# Minibinder mutations at the surface of a nitrite reductase small subunit

The binder covered a patch of strands and neighboring loops on the small subunit of assimilatory nitrite reductase [NAD(P)H] from Planctomycetota. This surface mixed acidic and nonpolar side chains with a glycine-rich loop and a tryptophan.

Target sequence: MSDSQANTNEPPETPANADEGDWLLAARITDDRPASDGKVKTISRQQIDAGEDFAIEVLLADRVIAVFRHAGSWYAIDGMCSHQGGPLADGVVRDGCVTCPWHGWQYDLATGIQLINRQPLQESFLIRQLADRIEIRLT

Starting binder, 80 residues: MNRRVYRRLKRIFDRLARHFPEETRDEMIELFVKYFTEDLDEDEEEERMEELVVRLRRHFRFPPEYLDRFARIFRLVLRQ

Computed backbone of the complex, before any changes:
């Protein structure tokens, strides 16, 4: 389980008794694309194996969440920029931070902290990879 | 069923509440529900989405980036 490298915003939890009931399936990793009528987002195993950075946007329990693969780790933050709702999943990622494409607000991927004002403006979430499942814990 | 979709969209768009009046959000959501009241295949959904975006642009005068944002959120909801 704890092979998820979303390590900066979530150290490995203590064993099984903590928070295990709150993990939601956010995406599945596939070797080829499943039928488009599937309700769960898919992620290419080839992109992960190639070490590519990328992002997707998912809807979990009516929350828009941006999921990032960056430098070999997974991150999950509120996908709607706190400034005016811009799509953080479309942002440029550099050095562990995402820049919103609308007005350039920047956030730490692990913590959701805005880089200039140092406030935790984007909620961040625990994320893990178990086999072909990417799971996120909402609070 | 339509009430459930309406409430989901309301919760989602209330996170944008500080940018838009509640009446505007309610009207937008009502249009979405009206445009997607029946089962559609993927091609039909995309055509209907394009029509909806045109209607939203004319009716509400949203900035273009907001229209793209709304359409993407609507697509997320449709795939649920």
């Amino acid at each position: 389980m704890s092979d998820s490298q979303a390590n900066t915003n979530e150290p490995p939890e203590t064993p099984a008794n903590a928070d295990e009931g709150d993990w939601l399936l956010a995406a599945r990793i596939t070797d080829d694309r499943p039928a488009s009528d599937g309700k769960v987002k898919t992620i290419s195993r080839q992109q992960i194996d190639a070490g590519e950075d990328f992002a997707i946007e998912v809807l979990l329990a009516d929350r828009v969440i941006a999921v990032f693969r960056h430098a070999g780790s997974w991150y999950a933050i509120d996908g709607m920029c706190s400034h005016q709702g811009g799509p953080l999943a479309d942002g440029v990622v550099r050095d562990g931070c995402v820049t919103c494409p609308w007005h350039g607000w920047q956030y730490d991927l692990a913590t959701g902290i805005q880089l200039i004002n140092r406030q935790p403006l984007q909620e961040s979430f625990l994320i893990r990879q178990l086999a072909d499942r990417i799971e996120i814990r909402l609070t | 069923m339509n009430r459930r979709v309406y409430r989901r969209l309301k919760r989602i768009f209330d996170r944008l509440a500080r940018h838009f009046p509640e009446e505007t959000r309610d009207e937008m959501i009502e249009l979405f529900v009206k445009y997607f009241t029946e089962d559609l295949d993927e091609d039909e959904e995309e055509e209907r989405m394009e029509e909806l975006v045109v209607r939203l642009r004319r009716h509400f005068r949203f900035p273009p980036e907001y229209l793209d944002r709304f359409a993407r959120i609507f697509r997320l909801v449709l795939r649920q």

Helix 1 of the binder lay across target residues L59, D62, R63, D78 and M80, and the loop after it reached H83 and Q84. Helix 4 faced the target's E57, L59, P87, D90 and W102. All structures here were computed models, and all outcomes were predicted from them rather than measured.

Each step mutated the reference, meaning the best binder up to that point, and was compared with it.

## Step 1: R15N/R18M

R15, in helix 1, formed a salt bridge with target D78 but sat near the like-charged R63. Binder loop residue R18 grazed target S82. Predicted affinity was about level, and neither mutation was kept.

N15 only brushed target D62 and R63, and M18 found no lasting partner. Losing an attraction and a repulsion together may have evened out.

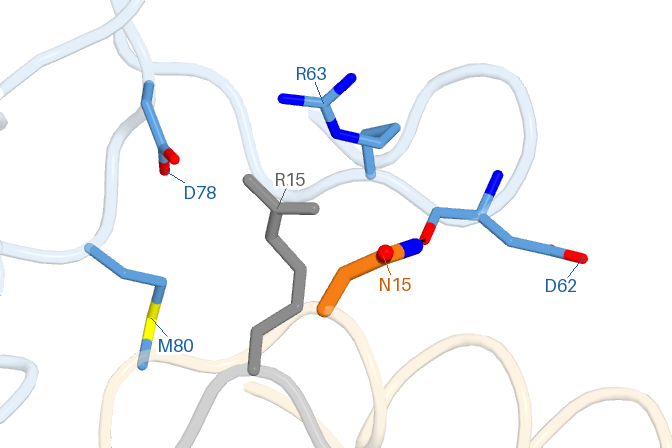
R15N, with the old side chain in gray, the new one in orange, and target D62, R63, D78 and M80 in blue. Dashes in these pictures mark polar contacts in a single prediction; the text follows the consensus of the predictions, so the two can differ.

## Step 2: Y66R

Y66, in helix 4, rested against target W102 and hydrogen-bonded to Q84, including its backbone. The calculation disfavored the mutation.

R66 still reached both target residues but lacked the backbone bond, and binder Q80 lost its bond to the backbone of target L59. A new positive charge one turn from binder R69 may have been poorly accommodated.

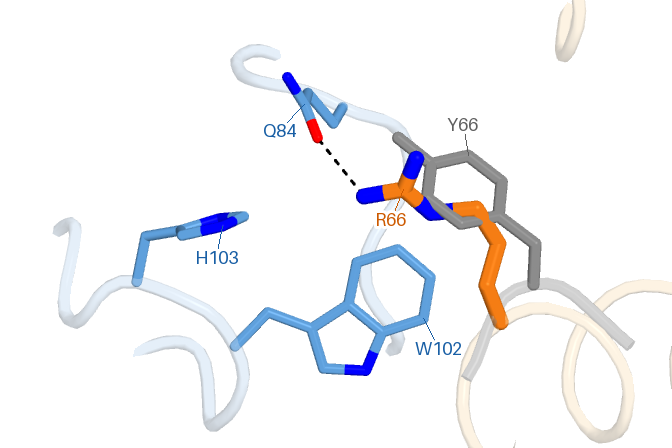
Y66R beside target Q84, W102 and H103.

## Step 3: H19F/R69Y

Loop residue H19 touched target Q84 and hydrogen-bonded to the H83 backbone. R69, in helix 4, paired with target E57, bonded to the G79 and G85 backbones, and lay against P87 and W102. Predicted affinity rose, and the double mutant became the reference.

F19 leaned on target H83 and Q84. Y69 hydrogen-bonded to target E57, retained P87 and W102, and added M80. Aromatic rings may cover these loops well enough to repay the lost polar bonds, though neither mutation could be credited alone.

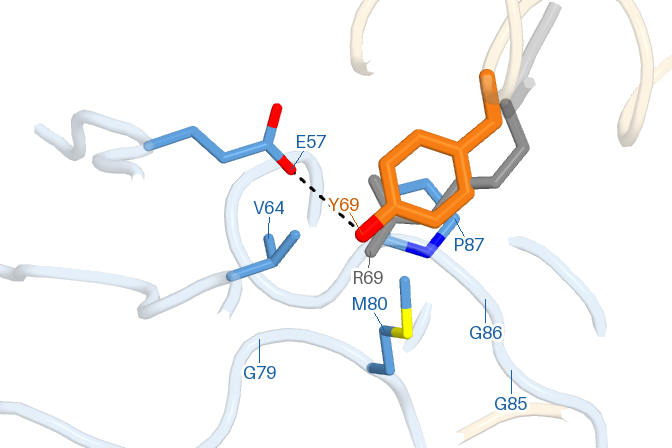
R69Y among target E57, M80, P87 and nearby residues.

## Step 4: E65D

E65, in helix 4, lay against target W102. With aspartate there, predicted affinity fell sharply.

D65 hardly reached the ring. Binder R15 also lost contact with target M80, and binder R18 lost a bond to the backbone of target S82. Since the charge was unchanged, the extra length of glutamate probably mattered.

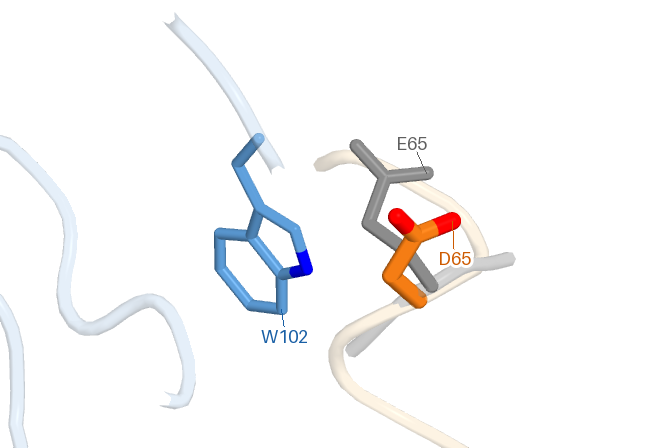
E65D next to target W102.

## Step 5: R15T

In this reference, R15 bridged to target D78, touched M80 and remained close to R63. Threonine was disfavored by the calculation.

T15 made only glancing contact with target C81. A short, beta-branched residue offers little reach and suits helices poorly. The lost salt bridge seemed an incomplete explanation, since step 1 had removed it at no net cost.

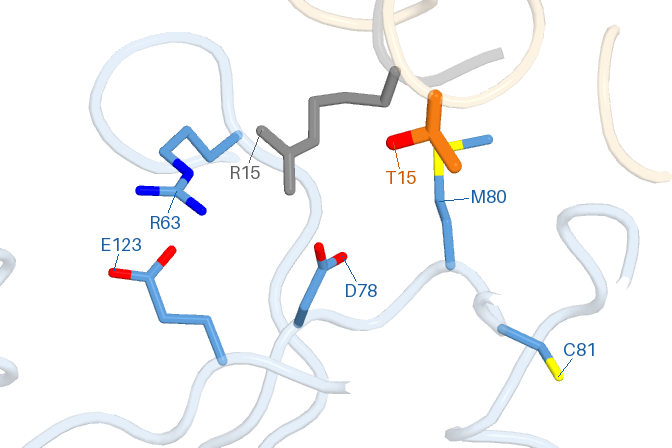
R15T with target R63, D78, M80 and C81.

## Step 6: R15L/F19H

This pair replaced R15, the partner of target D78 and M80, and restored histidine where F19 met target H83 and Q84. A large fall in predicted affinity followed.

On the target, L15 retained only M80 and H19 only Q84. Thinner contact at two neighboring sites may have added up, but their shares could not be separated.

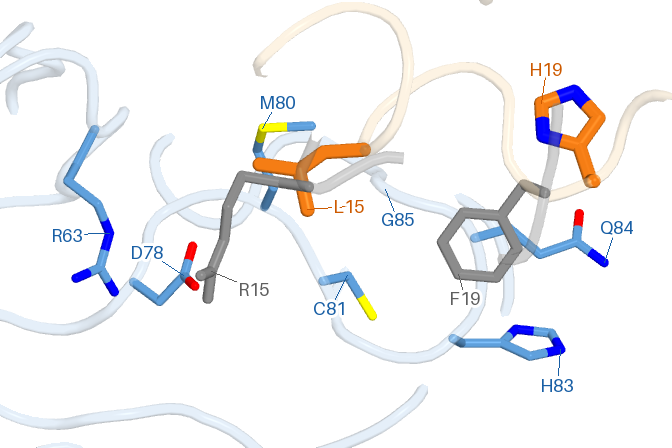
R15L and F19H near target R63, D78, M80, H83 and Q84.

## Step 7: R11F

R11, in helix 1, lay against target D62 and formed a salt bridge with it. The calculation strongly disfavored phenylalanine.

F11 still touched the aspartate but could not pair with its charge. Setting a nonpolar ring against a carboxylate was the likely cost.

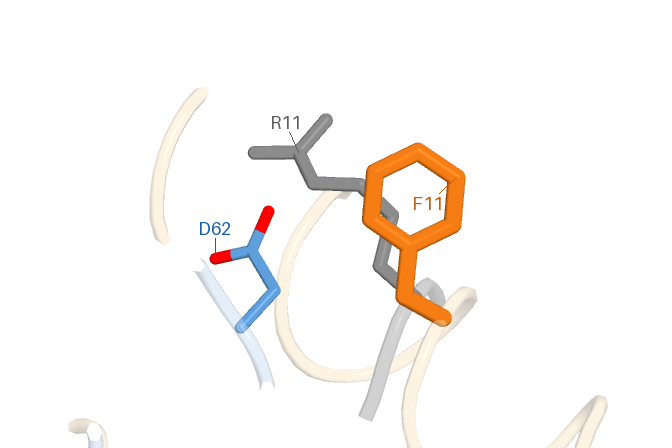
R11F beside target D62.

## Step 8: R8H/I73V

R8, in helix 1, also formed a salt bridge with target D62, while I73, in helix 4, skimmed target V64 and M80. Predicted affinity fell.

H8 offered target D62 a hydrogen bond instead, and V73 settled against target V64. Histidine, being mostly neutral, may be a weaker partner for the acid, although either mutation could have caused the decline.

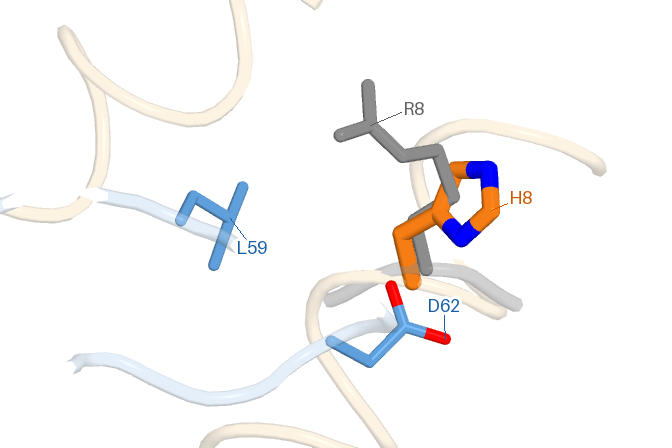
R8H with target L59 and D62.

## Step 9: Y66P

Y66 contacted target W102 and bonded to the Q84 backbone. Proline lowered predicted affinity by a wide margin.

P66 stayed against the tryptophan without the hydrogen bond. Proline lacks a backbone amide hydrogen and restricts the chain, so strain in helix 4 was a plausible cause.

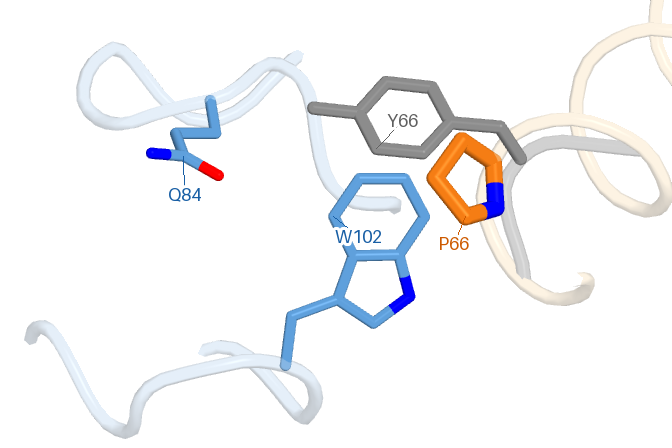
Y66P near target Q84 and W102.

## Step 10: Y66R

Arginine again replaced Y66 at target W102 and the Q84 backbone, now in a binder carrying F19 and Y69. The calculation favored it, and H19F/Y66R/R69Y became the reference.

R66 lay against target W102 with no bond to Q84, and binder V77 gained contact with target L59. Arginine can interact well with an aromatic ring, and the removal of binder R69 may have made room for its charge. Whatever the mechanism, the contrast with step 2 showed that the effect depended on the surrounding sequence.

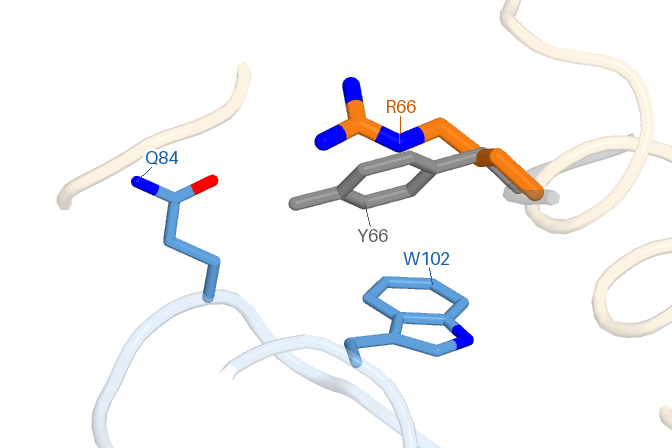
Y66R with target Q84 and W102.

## Step 11: R8I/R79A

R8 was paired with target D62, whereas R79, in helix 4, only brushed target K39. Predicted affinity dropped steeply.

I8 touched the aspartate without a salt bridge, and binder I12 lost its contacts with target L59 and D62. A79 remained marginal. The contact changes pointed toward position 8, though this step did not isolate it.

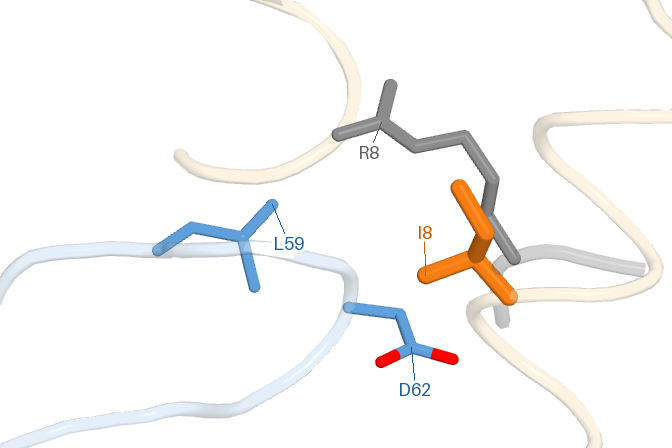
R8I beside target L59 and D62.

## Step 12: I12N

I12, in helix 1, nestled against target L59 and D62. Asparagine was heavily disfavored by the calculation.

N12 kept contact with target D62 but not L59, and binder V77 also came away from that leucine. A polar amide was probably a poor substitute on this nonpolar spot.

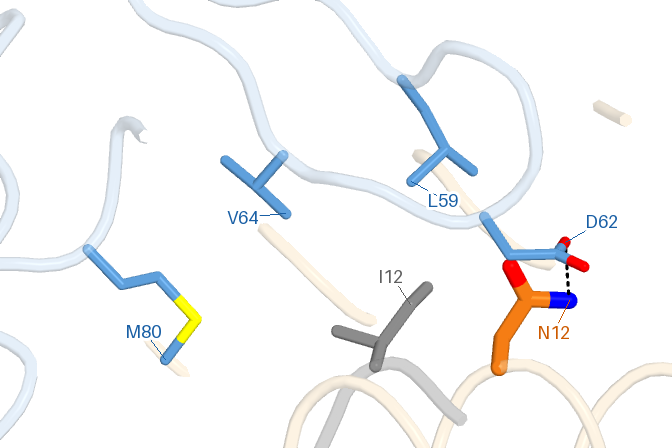
I12N among target L59, D62, V64 and M80.

## Step 13: I73V

I73, in light contact with target V64 and M80, was this time shortened on its own. The result was a fall in predicted affinity.

V73 met target V64 more fully, yet binder E65 lost contact with target W102. The local contacts did not explain the decline, which may have reflected a shift of helix 4. This also cautioned against blaming step 8 on R8H alone.

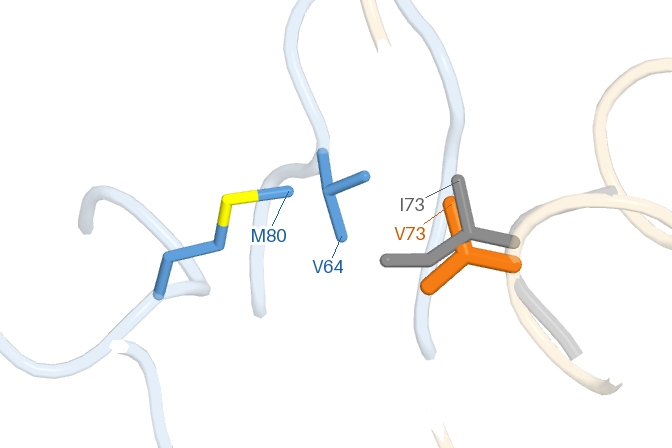
I73V with target V64 and M80.

## Step 14: I12N/Q80N

I12 contacted target L59 and D62, and the binder's terminal Q80 touched the same leucine. The calculation strongly disfavored the pair of asparagines.

N80 preserved its contact, but N12 merely skimmed the surface, and binder V77 again left target L59. As I12N alone had been very costly, it probably accounted for much of the loss.

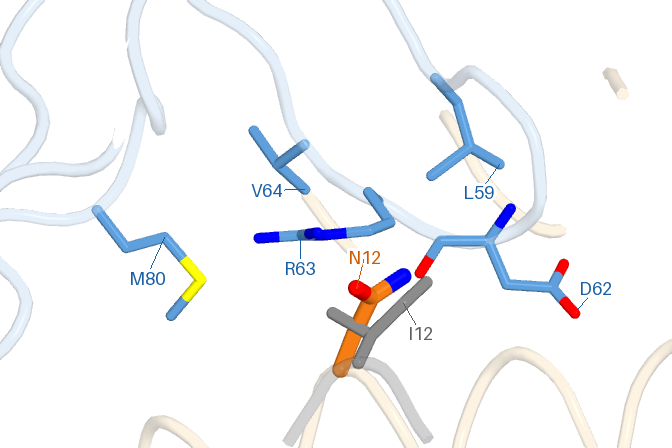
I12N near target L59, D62, R63, V64 and M80.

## Step 15: R8I

R8, with its salt bridge to target D62, was replaced while binder R79 stayed in place. Predicted affinity fell far below that of the reference.

As in step 11, I8 touched the acid without balancing its charge, and binder I12 separated from target L59 and D62. R8I was thus sufficient for a large loss, perhaps because the salt bridge helped seat helix 1.

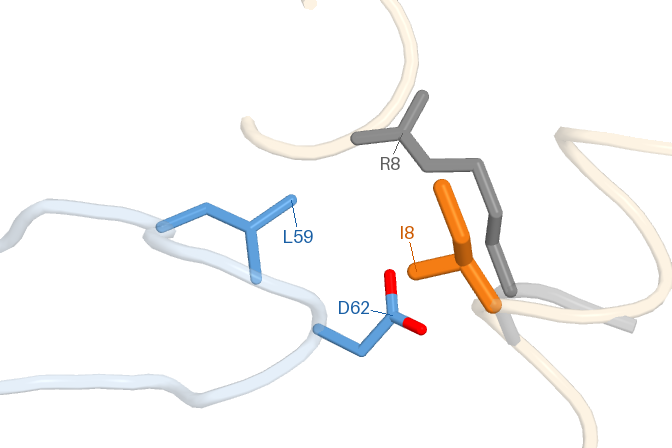
R8I with target L59 and D62.

## Step 16: I12T

Threonine took the place of I12 against target L59 and D62. The calculation disfavored it, though less severely than asparagine.

T12 hydrogen-bonded to the backbone of target D62 but gave up the close fit against both residues. The new bond apparently could not replace nonpolar contact with the leucine.

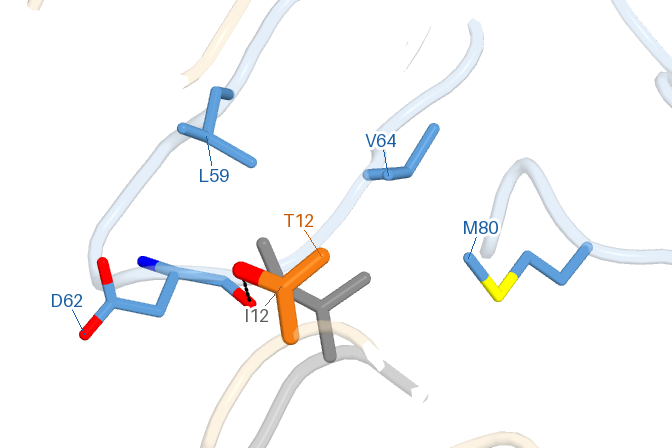
I12T among target L59, D62, V64 and M80.

## Step 17: R8I/R11K

R8 and R11 both formed salt bridges with target D62. Changing them together brought a large fall in predicted affinity.

K11 preserved its bridge, whereas I8 had none, and binder I12 again lost target L59 and D62. Lysine did not rescue R8I, and its own effect remained unknown.

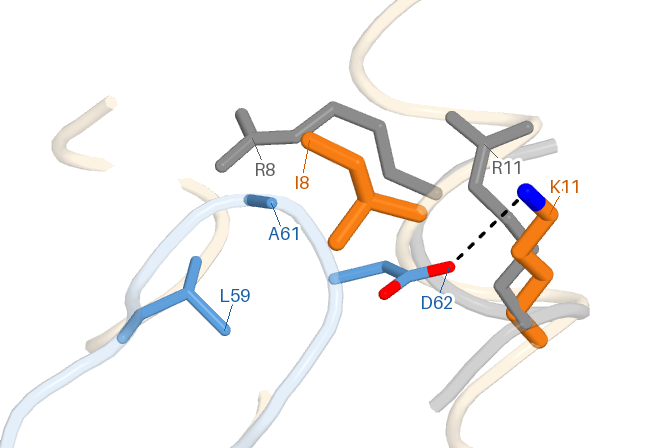
R8I and R11K beside target L59, A61 and D62.

## The resulting design: H19F/Y66R/R69Y

The best design overall carried the mutations from steps 3 and 10. Its predicted affinity exceeded that of the starting binder, and its interface was modeled with confidence.

Final sequence: MNRRVYRRLKRIFDRLARFFPEETRDEMIELFVKYFTEDLDEDEEEERMEELVVRLRRHFRFPPERLDYFARIFRLVLRQ

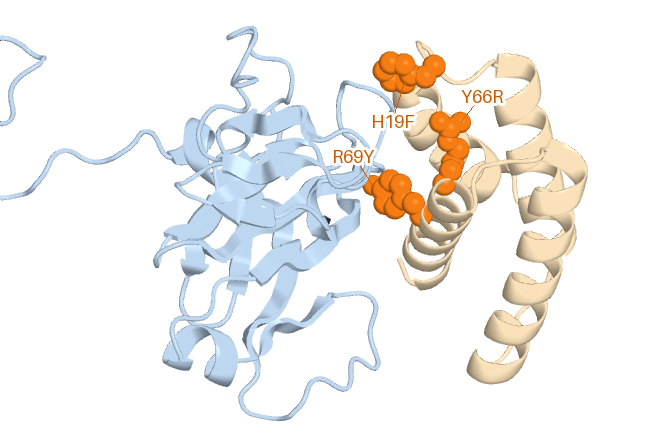
The final complex, with the target in pale blue, the binder in pale orange, and the side chains from H19F/Y66R/R69Y as orange spheres.

## What this target wants from a binder

Along helix 1, the predictions favored arginines at positions 8 and 11 to pair with target D62, and nonpolar isoleucine at 12 to cover target L59. No tested replacement improved on binder R15, although its salt bridge to target D78 was absent from the final model.

Around the target's loops, they favored aromatic residues at binder positions 19 and 69, tested as a pair, and arginine at 66 only once that pair was present. Glutamate at 65 reached target W102 better than aspartate, and isoleucine was preferred to valine at 73. Binder L16 on target M80, R72 between target E57 and D90, and L76 and V77 on target L59 also formed part of the modeled interface, but were never varied.

The predictions argued against uncharged replacements for the arginines facing target D62, polar residues at binder position 12, shorter side chains at 65 and 73, and proline at 66.